Side-chain choices in a minibinder for Rap1 GTPase-GDP dissociation stimulator 1

The binder covers a mostly helical surface of Rap1 GTPase-GDP dissociation stimulator 1, where leucines and glycines lie among charged and polar side chains. The binder itself is a 63-residue protein with three helices. All structures and outcomes here are computed predictions, untested by experiment.

Target sequence: MILSDNLSEALKTLKLSSADGASDSVEGCLDCLLKALVHNNVETSEKIQEMGVLAMLPALLSAQNSCTPKVANIIAEVAKNELMRSLCVEAGLIPPLVQLLNSKDQEILLQTGRALGNICYDSRKCTLSLPLPFPAPPHLL

Starting binder: MNRFERKFATFSEKQRREGIERARRVARKHGAEDFSPLAFLAFVVGQTLSRLADETGDWALTD

Predicted starting complex, target first:
Amino acid sequence: MILSDNLSEALKTLKLSSADGASDSVEGCLDCLLKALVHNNVETSEKIQEMGVLAMLPALLSAQNSCTPKVANIIAEVAKNELMRSLCVEAGLIPPLVQLLNSKDQEILLQTGRALGNICYDSRKCTLSLPLPFPAPPHLL
Amino acid sequence: MNRFERKFATFSEKQRREGIERARRVARKHGAEDFSPLAFLAFVVGQTLSRLADETGDWALTD
């Protein structure tokens, strides 16, 4: 139960620090959160939902600072959980993630792509359009 | 070859085509022109690994 004690403290600190804009505190809290997600995604995701942490993440993404790739990484990890994907959409995470596609930072681009890919895997809110005509896409590497 | 390129190379032609189509839809729906090549690669890999993890129950695949 190490996760619930340390995680609760980190999430409380994250909520206080993001209100003040203290990025050093935020980075430490994000590291704790990411470690907890890797250790036990299901329990950690339940705690994230319980404490209202998803609602904070749009602003953290929009700040576009040194923490941004960790925030995107955390979202990608949360979205591995099917139950959390719709909650990520409802929290408004897709628009700021799409804006990060304009970044020149390679780590931001990698984690943003992961996050959007995981969120959009099976979300009805991301798959509403009719199929487009399919010319060959120019992007193949 | 980086790990994303390696994982992308293991996808079927159908998986790659579906990933491209979904990435373009997501970008356009939310006002973006296109994914950058790197973000696109990560998007397609992430989405396809999420599907495989869901089917197998093995979420380490997305690491």

Each design makes one mutation in the running best, which is initially the starting binder.

1. The binder's Ala42, in helix 3, grazes target Gly113. Is Ala42→Asp better, worse or the same for binding? Worse, the prediction says, so alanine stays. The variant has no reliable placement on the target, perhaps because a carboxylate is costly to bury so close to a helix.

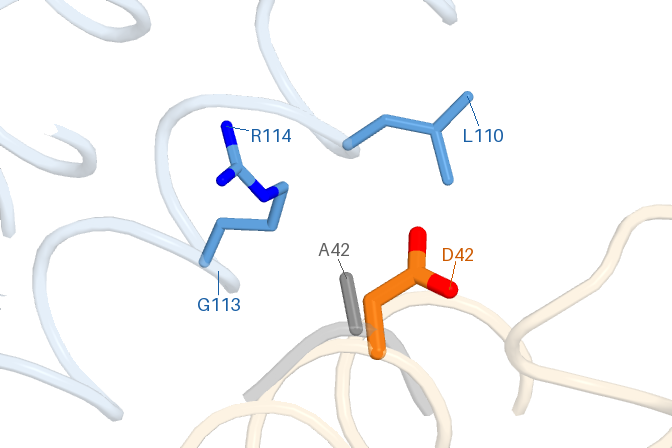
Ala42→Asp overlaid on the earlier pose beside target Leu110, Gly113 and Arg114, with the old side chain gray, the new one orange and target residues blue. Here and below, any dashes link polar atoms that lie close in one sampled model; a bond that most other predictions lack is treated as absent in the text.

2. Thr62, in the binder's tail, lightly touches target Lys80 and Arg114. Following Thr62→Asp, how does the design compare with the running best? It is predicted to bind worse and is set aside. No dependable pose emerges, which suggests that nearby positive charges are not enough to make an acid fit.

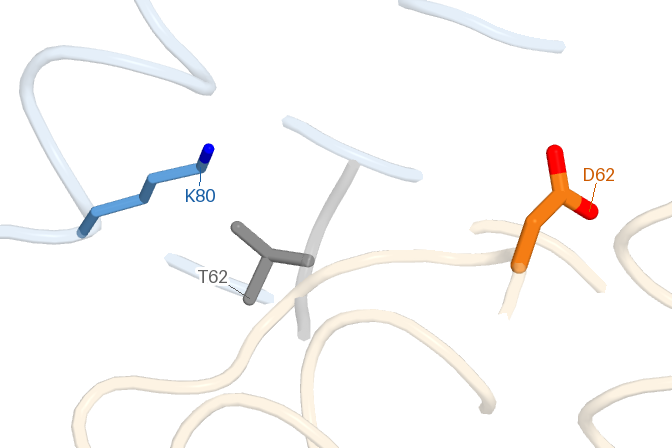
Thr62→Asp overlaid on the earlier pose, with target Lys80.

3. Trp59, also in the binder's tail, lies against target Lys80 and Arg85. Does Trp59→Glu make the binder stick better? No, predicted binding is far worse, and tryptophan stays. The pose becomes uncertain. The broad ring probably gives those long side chains a surface that glutamate cannot, despite its complementary charge.

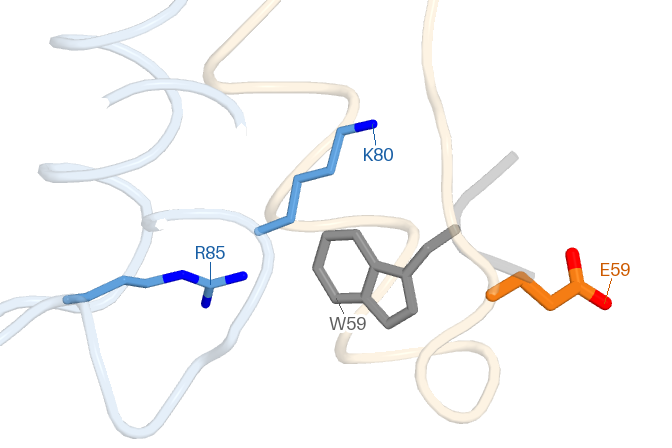
Trp59→Glu overlaid on the earlier pose, with target Lys80 and Arg85.

4. Ser50, in binder helix 3, hydrogen-bonds to target Asn118 and touches Tyr121. Is Ser50→Ala better, worse or the same? Better, as modelled, and it becomes the running best. The binder shifts, setting Ala50 against target Gly117 and Tyr121. A small, nonpolar, helix-favoring residue may be worth more here than the hydrogen bond.

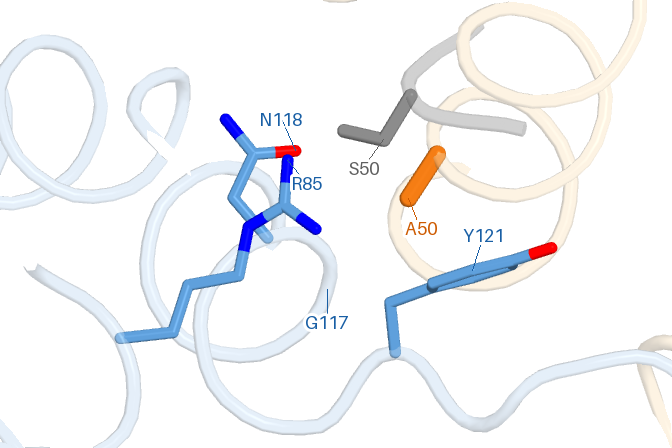
Ser50→Ala, with target Arg85, Gly117, Asn118 and Tyr121.

5. Pro37, early in binder helix 3, has no lasting contact with the target. How does the design compare after Pro37→Asn? It is expected to bind comparably, so proline remains. The pose moves and Asn37 hydrogen-bonds to target His139, a bond that may do little more than replace one with water.

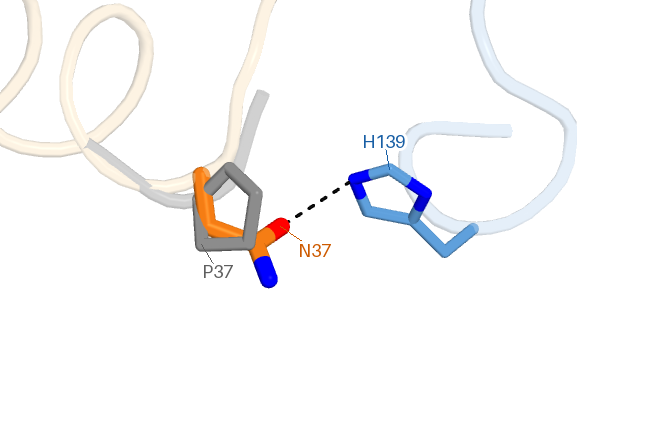
Pro37→Asn, with target His139 and the old binder overlaid on the new pose.

6. Glu5, in binder helix 1, also lacks a steady partner on the target. Does Glu5→Met help? No, it makes computed binding worse and is dropped. Methionine finds no partner either, and binder Ala39 loses touch with target Leu109. The contacts do not explain this indirect effect.

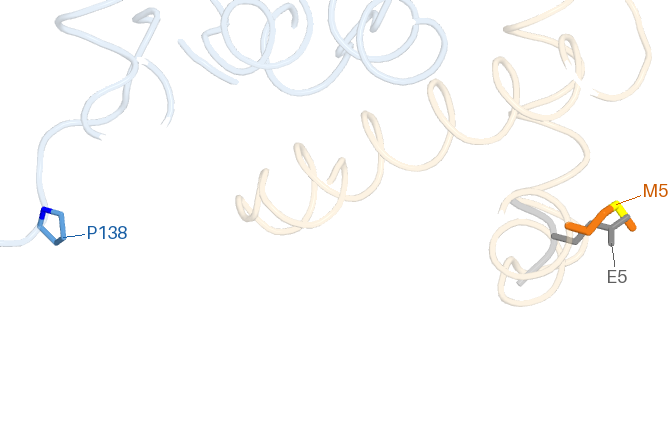
Glu5→Met, with target Pro138.

7. Phe40, in binder helix 3, makes no consistent target contact. Is Phe40→Val better, worse or the same? About the same in the prediction, so the running best stands. Valine stays unengaged while the pose shifts. Binder Phe35 gains target Asn102 and binder Trp59 gains target Tyr121, but binder Val26 and Ala39 lose target Cys120 and Leu109, respectively. These changes may cancel.

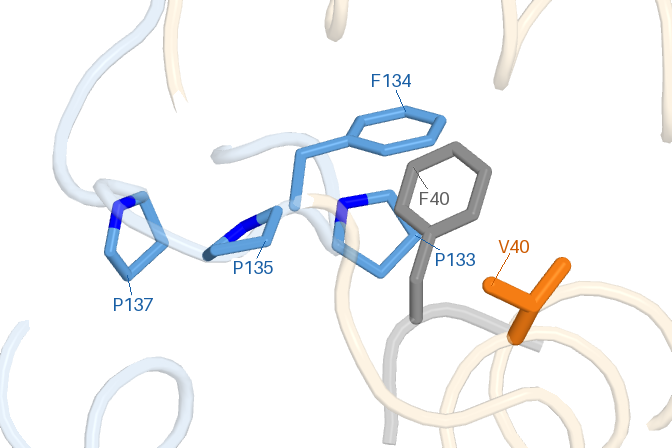
Phe40→Val, with target Pro133, Phe134, Pro135 and Pro137.

8. Phe35, in the loop before binder helix 3, rests on target Val98 and Leu101. Following Phe35→Thr, how does the design compare? It is predicted to bind far better and becomes the running best. Thr35 keeps the Leu101 contact. In a shifted pose, binder Ala50 reaches target Asn118 and binder Trp59 reaches target Tyr121, though binder Gln47 loses a hydrogen bond to the backbone of target Leu116. The smaller side chain may let the whole binder settle more favorably.

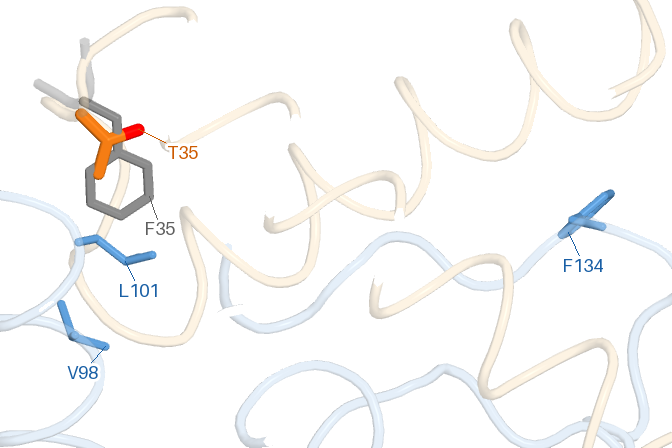
Phe35→Thr, with target Val98, Leu101 and Phe134.

9. Arg51, in binder helix 3, leans on target Tyr121. Does Arg51→Lys tighten binding? No, modelled binding worsens, and arginine is kept. Lysine still meets Tyr121, but binder Ala50 and Trp59 lose their newly gained contacts. With the charge unchanged, arginine's reach or flat end group probably matters.

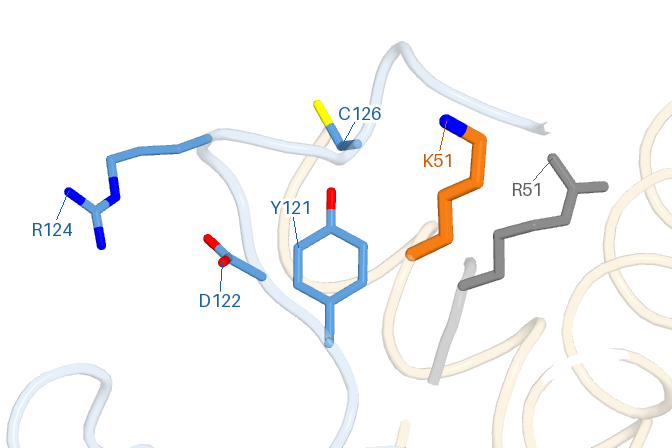
Arg51→Lys, with target Tyr121, Asp122, Arg124 and Cys126.

10. Asp54, in binder helix 3, touches and hydrogen-bonds to target Tyr121 and forms a salt bridge with target Lys125. Is Asp54→Thr better, worse or the same? Far worse, by prediction, so aspartate stays. The binder moves, Thr54 holds no stable contact, and binder Trp59 leaves Tyr121. The carboxylate seems to anchor this region.

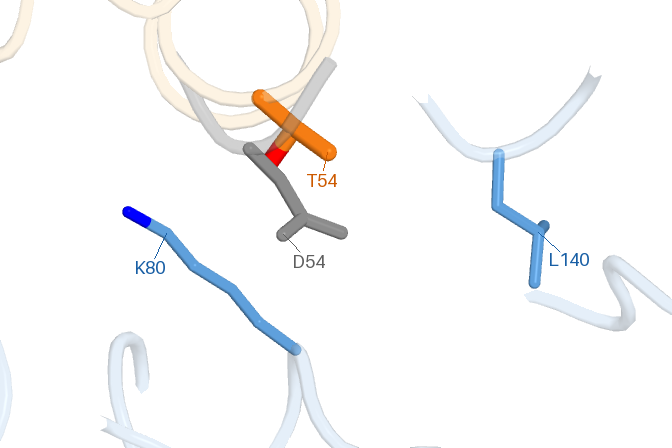
Asp54→Thr, with target Lys80 and Leu140 and the old binder overlaid on the new pose.

11. Phe4, in binder helix 1, covers target Leu109 and Leu110. How does the design fare after Phe4→His? It is expected to bind far worse and is discarded. No trustworthy pose is found. The smaller, more polar ring is probably a poor match for two leucines.

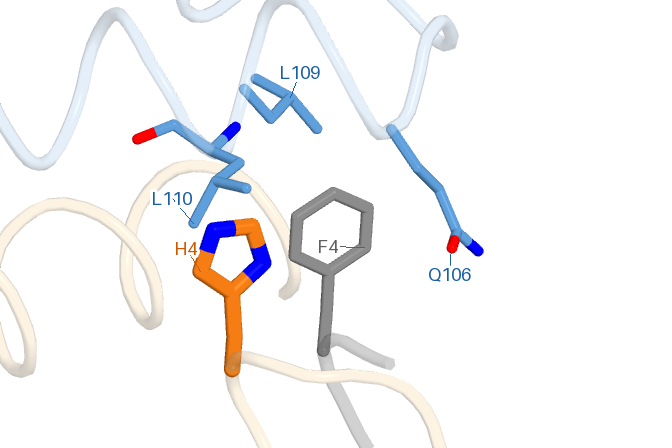
Phe4→His, with target Gln106, Leu109 and Leu110.

12. The binder's Thr62 now makes a backbone hydrogen bond to target Arg114 and sits against target Asn118. Does Thr62→Val make the binder stick better? No, computed binding is far worse, and threonine remains. The variant cannot be placed reliably. Valine is similar in shape but lacks the hydroxyl, so this result and the aspartate one suggest a need for a neutral polar group.

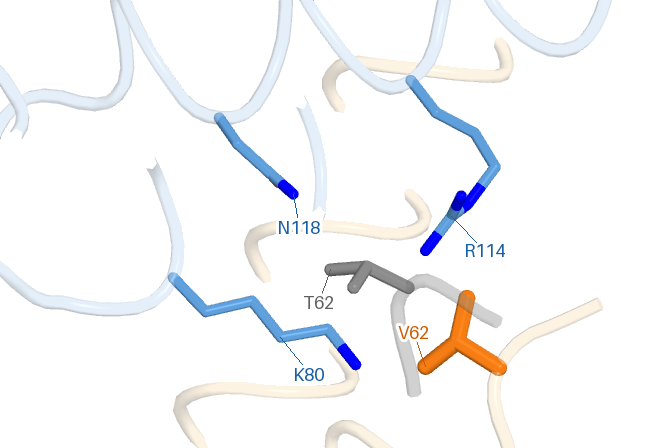
Thr62→Val, with target Lys80, Arg114 and Asn118.

13. The binder's Asp54 still engages target Tyr121 and Lys125. Is Asp54→Arg better, worse or the same? Far worse, as predicted binding goes, and the running best holds. The pose is uncertain. Like threonine, arginine removes the carboxylate, and it may also repel Lys125.

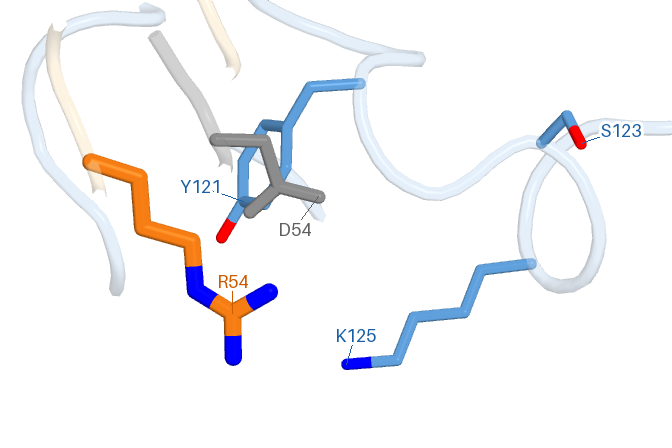
Asp54→Arg, with target Tyr121, Ser123 and Lys125.

14. Gln47, in binder helix 3, lies over target Gly117. Following Gln47→Ile, how does the design compare? It is predicted to bind better and becomes the running best. Ile47 presses on target Tyr121, while binder Arg22 and Arg51 gain hydrogen bonds to the backbones of target Cys120 and Tyr121, respectively. A nonpolar side chain likely suits the tyrosine ring and may help align those bonds.

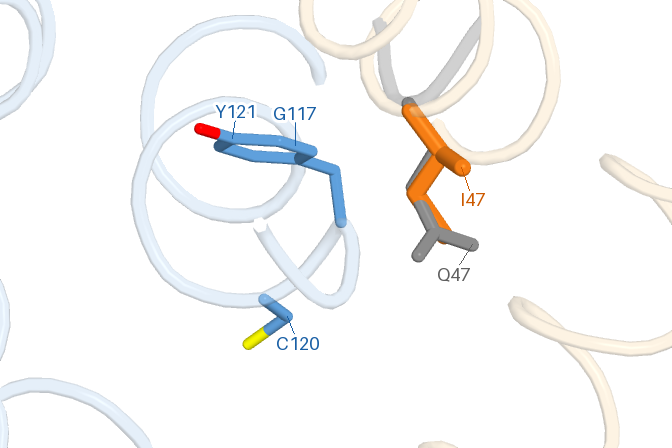
Gln47→Ile, with target Gly117, Cys120 and Tyr121.

15. The binder's Ala50 nestles against target Asn118 and Tyr121. Does Ala50→Gln improve binding? No, it makes modelled binding far worse, so alanine is retained. No convincing pose appears. A site that prefers alanine to serine probably has little room for a long polar side chain.

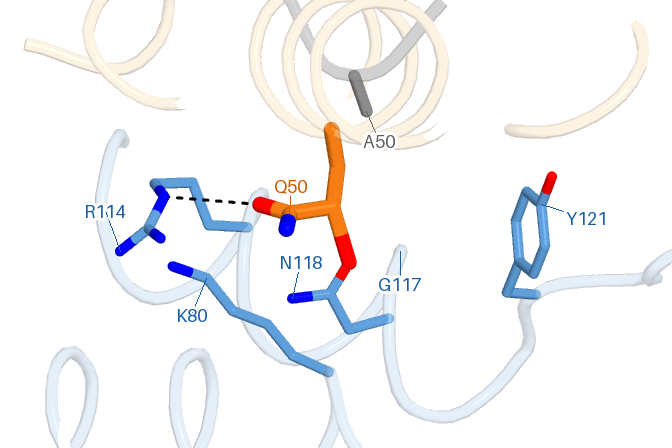
Ala50→Gln, with target Lys80, Arg114, Gly117, Asn118 and Tyr121.

16. Arg3, in binder helix 1, forms a salt bridge with target Glu107. Is Arg3→Met better, worse or the same? Predicted binding is about the same, and arginine stays. Methionine touches target Leu110 instead, apparently an even trade of charge pairing for nonpolar contact.

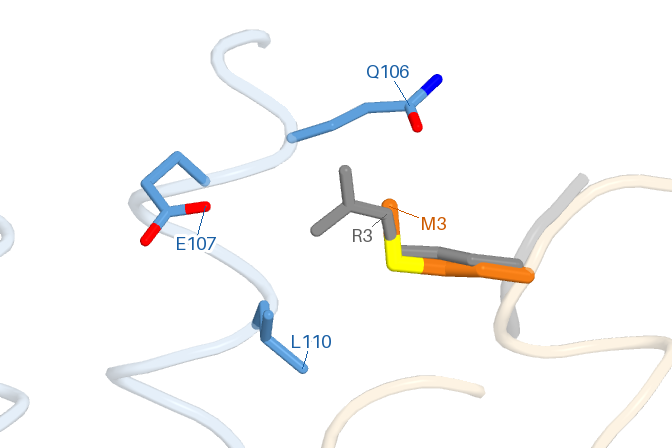
Arg3→Met, with target Gln106, Glu107 and Leu110.

The best design overall carries Phe35→Thr/Gln47→Ile/Ser50→Ala and is predicted to bind far better than the start, with a confidently modelled interface.

Final binder: MNRFERKFATFSEKQRREGIERARRVARKHGAEDTSPLAFLAFVVGITLARLADETGDWALTD

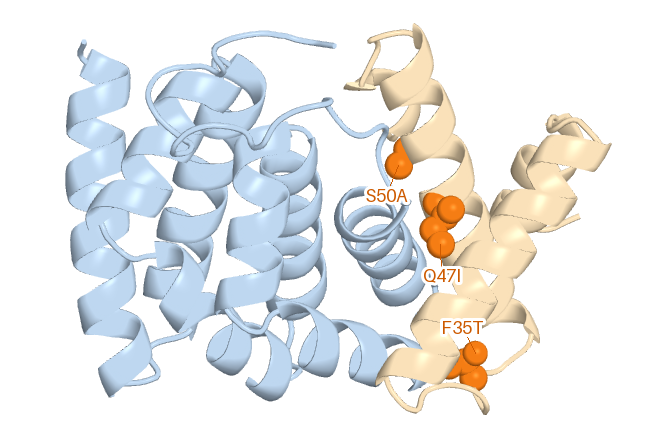
The final complex, with the target pale blue, the binder pale orange and the side chains that differ from the start as orange spheres.

What does this target want from a binder? The predictions favor surrounding its Tyr121 with a nonpolar isoleucine at binder position 47, a small alanine at 50, arginine at 51 and aspartate at 54. In the binder's tail they favor the broad ring of Trp59, against target Lys80, Arg85, Asn118 and Tyr121, and the neutral, polar Thr62 beside target Arg114 and Asn118. Target Leu109 and Leu110 suit the nonpolar ring of binder Phe4, whereas binder position 35, by target Leu101, does much better with compact threonine than with phenylalanine.

The predictions argue against acids at binder positions 42, 59 and 62, a long polar side chain at 50, histidine at 4, methionine at 5 and loss of the acid at 54. They also disfavor two seemingly mild replacements, lysine at 51 and valine at 62, where matching charge or shape alone appears insufficient.